How does a binder grip a stretch of protein where greasy side chains sit right beside charged ones? Our site has valine, isoleucine and leucine on its strands, with acidic loop residues and an arginine close by, so a partner must cover nonpolar surface without stranding a charge. The target is a DUF6894 family protein from Rhizobium, possibly a single domain of it, and the binder is a nanobody. Every structure and every change in binding here comes from computer prediction, and none from a lab measurement.

The target sequence: MPKFYLHIVYADRIVPDLEGISFTDLEEAKQEARDSLPDLVAQALLSRRPDIPLAINICNANGDAVASVATDAAIPQLSPAAPPASGGGPGNGR

The starting nanobody: QVQLVESGGGSVQAGGSLRLSCAASGNISSIDVMGWFRQAPGKEREGVAALDTGSGIPYYADSVKGRFTVSLDNAKNTVYLQMNSLKPEDTALYYCAAWVLIRGGGGFIPSTTMYWGQGTQVTVSA

Here is the predicted structure of the unmutated complex.
């Protein structure tokens, strides 16, 4: 199973994923990113930190960026005026 | 457009210490995080430690917490990995890594890319 690294991207900083996670494929890694973002946003809001994550950037074991999952794509309630969609829906970073 | 050169690898007995260095050159102002990965024979590459170059916040894999320390010399654009209490399972090829956050115009989400060094061998004898 290929290993992917799910780095957390903020406006001016990166929180690196040093451990990585093995997934069946990239789509499973993207789903994990979508599932993680609501919790990461909640943690940011509960903390005294001034910023929230903008995306998870997914890299393979060679360090190539292979996908990015935007926070507003993972939390459909942040998308403009459209009905709720699945976590992978059309709310791509708008 | 970023080059990374590791040094400081070698052989040491278990319980010993080594310090690795990684000098960055090229477009170094774009580097947001510098760190270390390692790969033992027959294993996948794994993250070891990283340092936010702006804030100085370090990150460590659980397997090295308390034993390894990452640090940066901004004047030399060089990241260090101090490895103490070394164990045979720390034997690996150690790679320097740099994460670059590409800050675009127009309010779009920044992208990331990674650069790698060639690696330096660390061997820990039982």
């Amino acid at each position: 199973m290929p290993k992917f690294y799910l780095h957390i991207v903020y406006a001016d900083r990166i929180v690196p994923d040093l451990e990585g996670i093995s997934f069946t494929d990239l789509e499973e890694a993207k789903q994990e990113a979508r599932d993680s973002l609501p919790d990461l946003v909640a943690q940011a809001l509960l903390s005294r930190r001034p910023d929230i994550p903008l995306a998870i950037n997914i890299c393979n074991a060679n360090g190539d960026a292979v996908a990015s999952v935007a926070t507003d794509a993972a939390i459909p309630q942040l998308s403009p005026a459209a009905p709720p969609a699945s976590g992978g829906g059309p709310g791509n970073g708008r | 457009q970023v080059q990374l050169v590791e040094s400081g690898g070698g052989s040491v007995q278990a319980g010993g210490s080594l310090r690795l260095s990684c000098a960055a050159s090229g477009n170094i102002s774009s580097i947001d995080v510098m760190g270390w990965f390692r790969q033992a024979p027959g294993k996948e590459r794994e993250g070891v430690a990283a340092l936010d170059t702006g804030s100085g916040i370090p990150y460590y894999a659980d397997s090295v917490k308390g034993r390894f320390t990452v640090s940066l010399d901004n004047a030399k654009n060089t990241v260090y990995l101090q490895m103490n209490s070394l164990k045979p399972e720390d034997t690996a090829l150690y790679y320097c890594a740099a994460w670059v956050l590409i800050r675009g115009g127009g309010g779009f989400i920044p992208s990331t890319t990674m650069y790698w060094g060639q690696g330096t061998q660390v061997t820990v004898s039982a």

Numbering runs sequentially along each chain rather than by an antibody scheme. In the starting model, all three CDRs and part of the framework meet the target. Substitutions are always in the nanobody, and we compare each mutant with the parent, meaning the best design so far.

## Mutant 1: I109V

I109V is computed to be favorable. In CDR3, the isoleucine rests against the target's A70. Valine, one carbon smaller, keeps that contact and also meets the target's L54, which may account for the gain in this setting. This mutant becomes the parent.

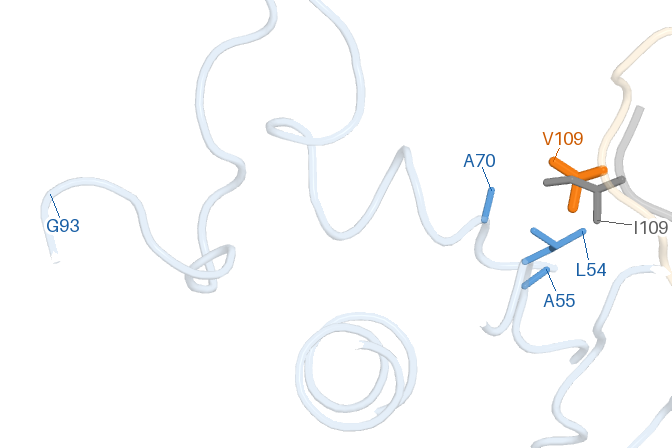
I109V near target L54, A55 and A70, with the old side chain gray, the new one orange and the target's residues blue. Dashes in these pictures mark polar contacts in a single prediction; the text goes by what most predictions agree on, which may be fewer bonds.

## Mutant 2: T112I

With T112I, predicted affinity increases. This CDR3 threonine lies against the target's N57 and makes a backbone hydrogen bond to it. Isoleucine preserves both interactions and extends to the target's H7, V9 and I14. Trading a hydroxyl for more hydrocarbon plausibly fills that largely nonpolar patch better. We carry I112 forward.

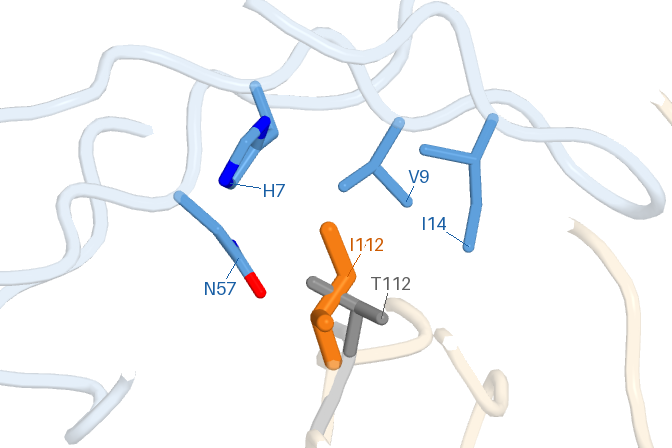
T112I with target H7, V9, I14 and N57.

## Mutant 3: I112S

I112S scores far below the parent, and the model no longer places the nanobody with confidence. Serine can offer the same backbone to the target's N57, but has little with which to cover H7, V9 and I14, so lost packing is the likely cause. I112 stays.

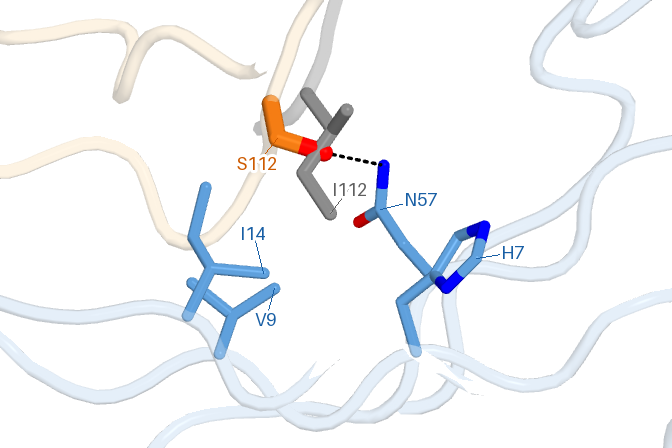
I112S beside target H7, V9, I14 and N57.

## Mutant 4: W99D+V100I+L101V

Predicted affinity is much lower for W99D+V100I+L101V, which yields no reliable complex. In the parent's CDR3, W99 covers the target's H7, I14, P16 and L18, L101 lies along V9, D12, R13 and I14, and V100 has no consistent contact. Putting a carboxylate on that surface while shortening the leucine could be costly, though we cannot separate the three substitutions. None is kept.

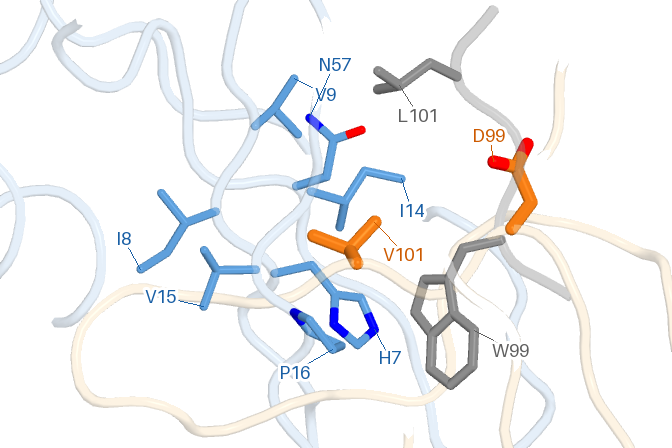
W99D and L101V, laid onto the parent's pose, near target H7, V9, I14 and P16.

## Mutant 5: D52E+G54R+W99F

D52E+G54R+W99F is predicted to be helpful. In CDR2, D52 only grazes the target's R13 and I14, whereas the longer glutamate forms a salt bridge with R13. Position 54 goes from no regular contact to an arginine that hydrogen-bonds to the backbone of target D12. Phenylalanine at 99 holds the target's H7, I14 and P16 but releases L18. Meanwhile, the nanobody's Y59 picks up L18, and its V33 meets target I14.

The new polar links are an appealing explanation, but the credit belongs to the set. All three substitutions enter the parent.

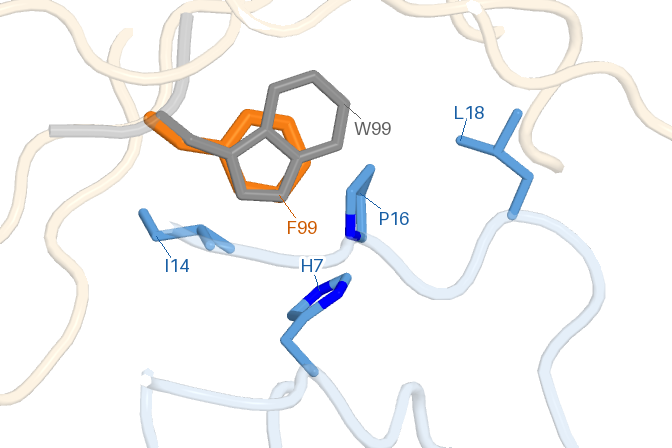
W99F with target H7, I14, P16 and L18.

## Mutant 6: D32I+Y59I+I112N

D32I+Y59I+I112N is computed to be strongly unfavorable, and no dependable binding mode emerges. In the parent, D32 of CDR1 touches the target's I14, and Y59 of CDR2 spans V15, P16 and L18. Asparagine at 112 would put a polar amide where serine has already fared badly, making it a suspect, but the other two may contribute. The parent stands.

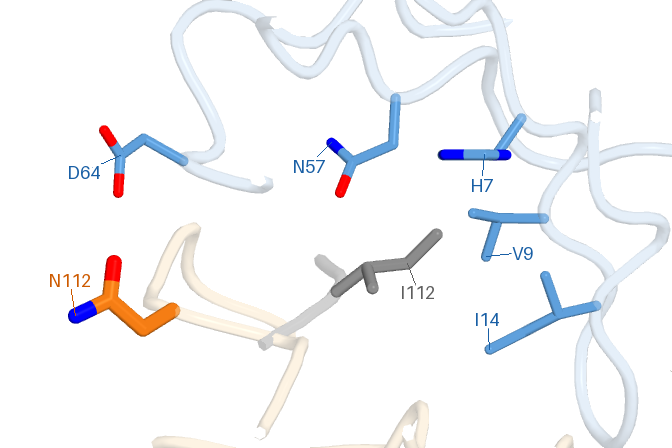
I112N, laid onto the parent's pose, near target H7, V9, I14 and N57.

## Mutant 7: D32N+F99W+G107S

For D32N+F99W+G107S, predicted affinity is about the same. N32 still touches the target's I14 and adds a hydrogen bond to the D12 backbone. W99 regains target L18 and hydrogen-bonds to H7, while CDR3 position 107 remains out of steady contact. However, the nanobody's R54 loses its bond to D12, its L101 leaves V9, and its P110 leaves L54. Gains and losses may cancel, and we keep the parent.

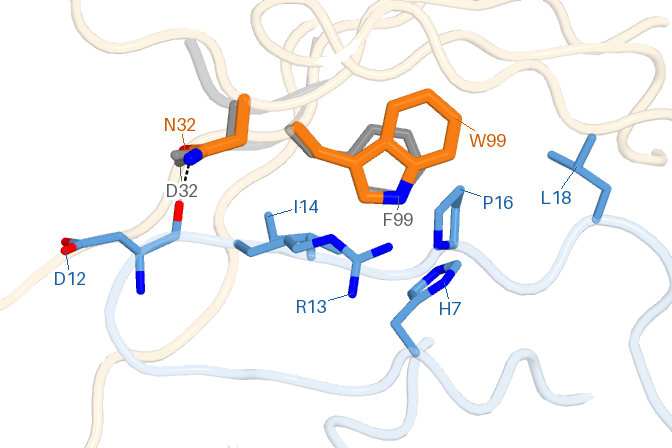
F99W and D32N with target H7, D12, I14, P16 and L18.

## Mutant 8: V33P

V33P is predicted to be harmless. Proline, also compact and nonpolar, takes over this CDR1 valine's contacts with the target's I14 and P16. The nanobody's D32 slips off I14 and its L101 off V9, apparently at little cost. With nothing gained, V33 remains.

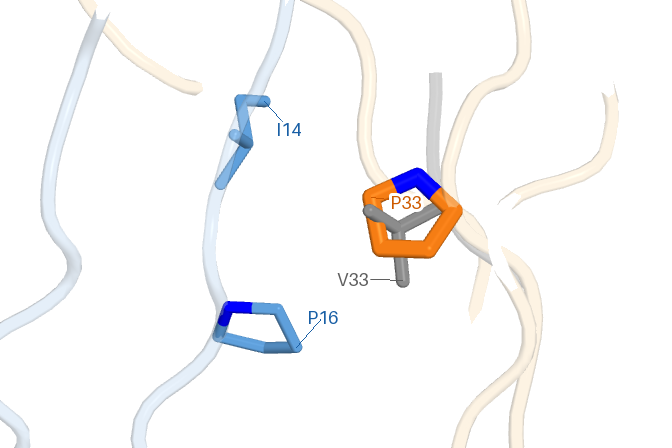
V33P against target I14 and P16.

## Mutant 9: D32F

D32F scores level with the parent. The aspartate touches the target's I14, while the ring reaches D12 as well, and the nanobody's E52 now packs against target R13. In exchange, the nanobody loses the hydrogen bonds from G47 to target L18 and from R54 to D12, along with L101's contact with V9. The extra bulk seems only to rearrange the interface, so we leave it out.

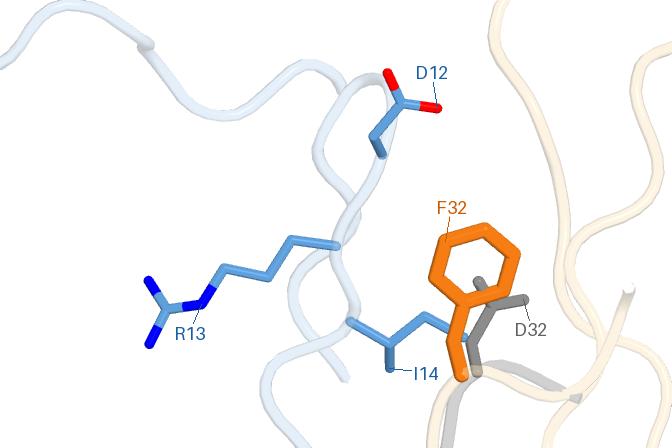
D32F near target D12, R13 and I14.

## Mutant 10: F99K+L101M+M114D

Predicted affinity decreases sharply with F99K+L101M+M114D, and the complex becomes too uncertain to read. Lysine replaces the ring on the target's H7, I14 and P16, methionine replaces the neighboring leucine, and aspartate replaces the CDR3 methionine resting on target G63. Charges are expensive to remove from water, which may explain the result, although no single substitution can be blamed. We discard the set.

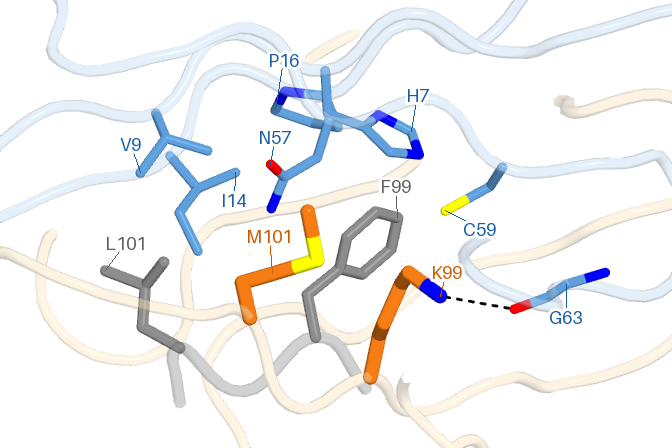
L101M and F99K near target H7, V9, I14 and P16.

## Mutant 11: I112Y

I112Y is predicted to be very harmful. Tyrosine still reaches the target's V9 and I14, but gives up H7 and N57, including the backbone hydrogen bond. Elsewhere, the nanobody's D32, E44 and A50 lose their contacts with target I14, A61 and L18, respectively. The ring is probably too large and shifts the whole fit. Taken with serine and threonine, this suggests a space suited to a medium aliphatic side chain, and I112 stays.

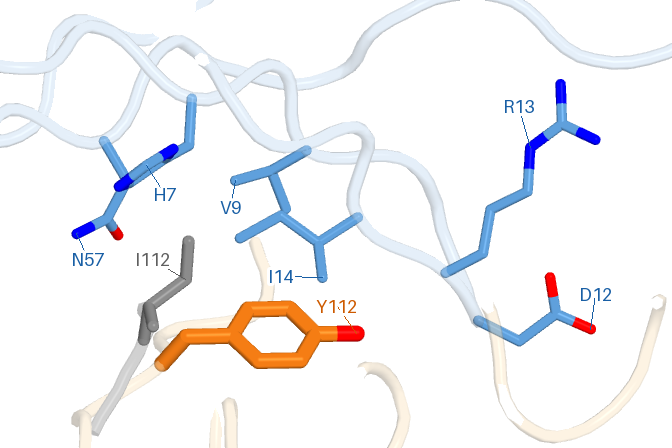
I112Y with target H7, V9, I14 and N57.

## Mutant 12: Y59T

Y59T scores below the parent. Tyrosine lies across the target's V15, P16 and L18, and threonine retains only L18. A short side chain presumably cannot cover what the broad ring does, so we retain Y59.

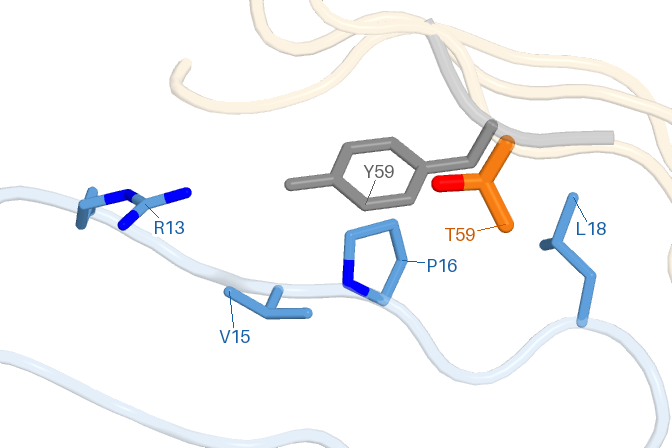
Y59T near target V15, P16 and L18.

## Mutant 13: E52I

With E52I, predicted affinity is far lower, and the model cannot settle on a placement. Isoleucine has no way to continue the glutamate's salt bridge to the target's R13, and it would offer that arginine only hydrocarbon. Because this substitution comes alone, it is good evidence that E52 matters in this parent, and the glutamate stays.

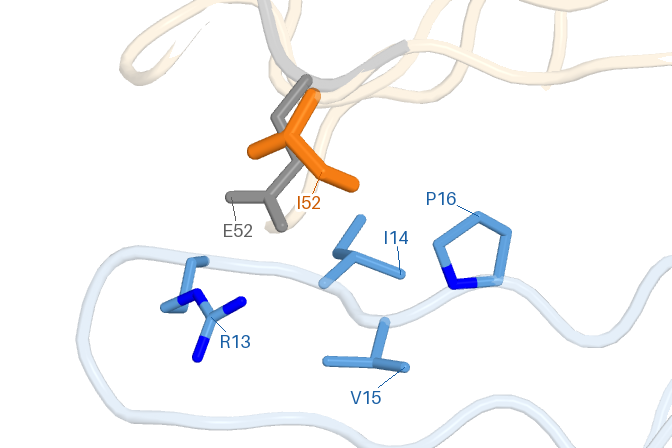
E52I, laid onto the parent's pose, near target R13, I14, V15 and P16.

## Mutant 14: V109I

The reversion V109I leaves predicted affinity essentially unchanged. By now, valine only brushes the target's L54, A55, S68 and A70, and isoleucine rests on A70. The earlier advantage of valine does not reappear, perhaps because the intervening substitutions have altered how the loop sits. We keep V109.

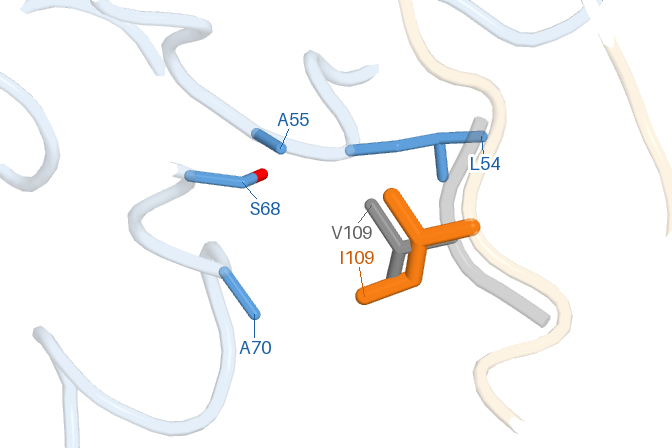
V109I with target L54, A55, S68 and A70.

## Mutant 15: R103N

R103N is computed to be neutral. This CDR3 arginine forms a salt bridge with the target's D12 in the starting design, but in the current parent it merely skims A11. Asparagine makes no lasting contact, and there seems to be little left to lose. The parent is unchanged.

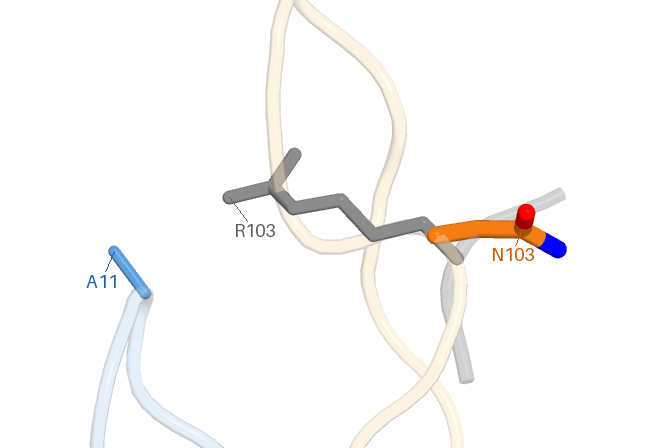
R103N near target A11.

## Mutant 16: D32T+F99W+I112S

D32T+F99W+I112S scores well below the parent, a large drop. T32 hardly reaches the target's D12 and I14, while W99 adds L18 to the phenylalanine's contacts. S112 keeps I14 and the backbone bond to N57, even adding another hydrogen bond there, but stops packing against H7, V9 and N57. The nanobody's L101 also loses target V9.

Since I112S alone is very unfavorable in an earlier parent, it is the likeliest cause, and the added hydrogen bond does not appear to compensate. We adopt none of these.

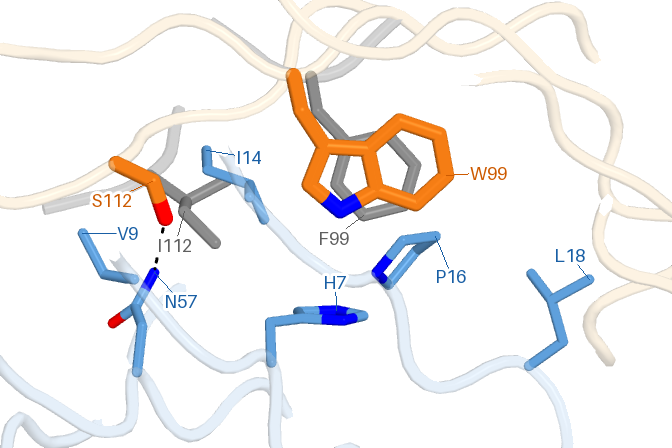
I112S and F99W with target H7, V9, I14, P16, L18 and N57.

## Mutant 17: S111T

S111T makes no real difference to predicted affinity. Serine and threonine at this CDR3 position both sit at the fringe of the target's N57, so the added methyl seems to find nothing useful to cover. S111 remains.

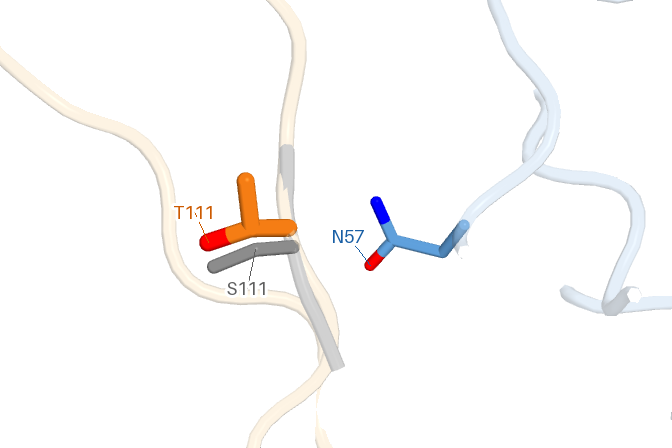
S111T beside target N57.

## Mutant 18: Y59E

Predicted affinity decreases with Y59E. Glutamate abandons the target's V15 and P16 and makes only glancing contact with L18. As with threonine, the loss of a ring over nonpolar surface is the simplest explanation. We keep the tyrosine.

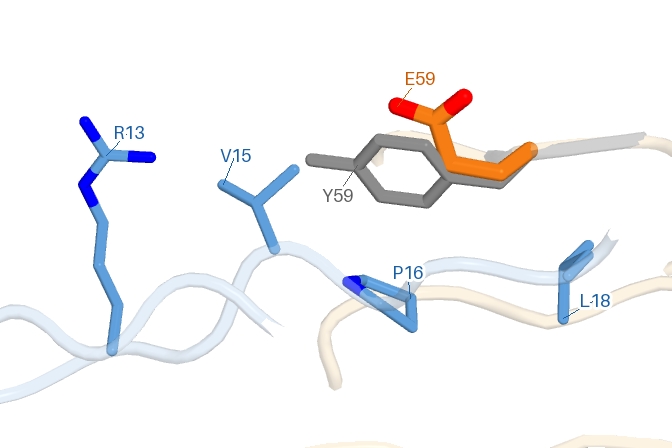
Y59E near target R13, V15, P16 and L18.

## What this target wants

The best design overall is mutant 5, carrying D52E+G54R+W99F+I109V+T112I. Its modelled interface is confident, and it scores far above the starting nanobody.

Its sequence: QVQLVESGGGSVQAGGSLRLSCAASGNISSIDVMGWFRQAPGKEREGVAALETRSGIPYYADSVKGRFTVSLDNAKNTVYLQMNSLKPEDTALYYCAAFVLIRGGGGFVPSITMYWGQGTQVTVSA

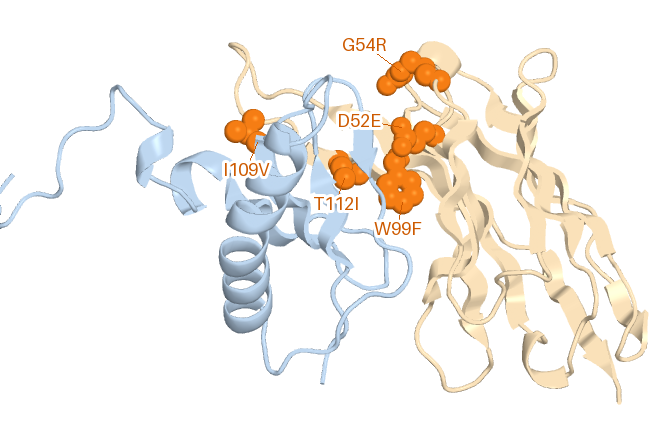
The whole final complex, with the target pale blue, the nanobody pale orange and the side chains that differ from the start as orange spheres.

The predictions favor close nonpolar coverage of the target's H7, V9, I14, P16 and L18. The clearest preference is for isoleucine at nanobody position 112, with its backbone bonded to target N57. They also favor tyrosine at 59, across the target's V15, P16 and L18, and glutamate at 52, paired with R13.

An aromatic ring at nanobody position 99 and leucine at 101 accompany every well-scoring design, although neither position is tested alone. The same caution applies to the nanobody's R54 and its bond to the target's D12 backbone. Framework residues complete the modelled interface, with F37 and R45 at target Y5, G47 at L18 and W116 at N62. Nanobody positions 32, 33, 103, 109 and 111 tolerate the single substitutions tried in the later parent.

The predictions argue against a small polar or bulky aromatic residue at 112, threonine or glutamate in place of the ring at 59, and a hydrocarbon at 52. More tentatively, they disfavor a charge at 99. What they favor is side chains sized to the target's nonpolar patches, with an acid placed to reach its arginine.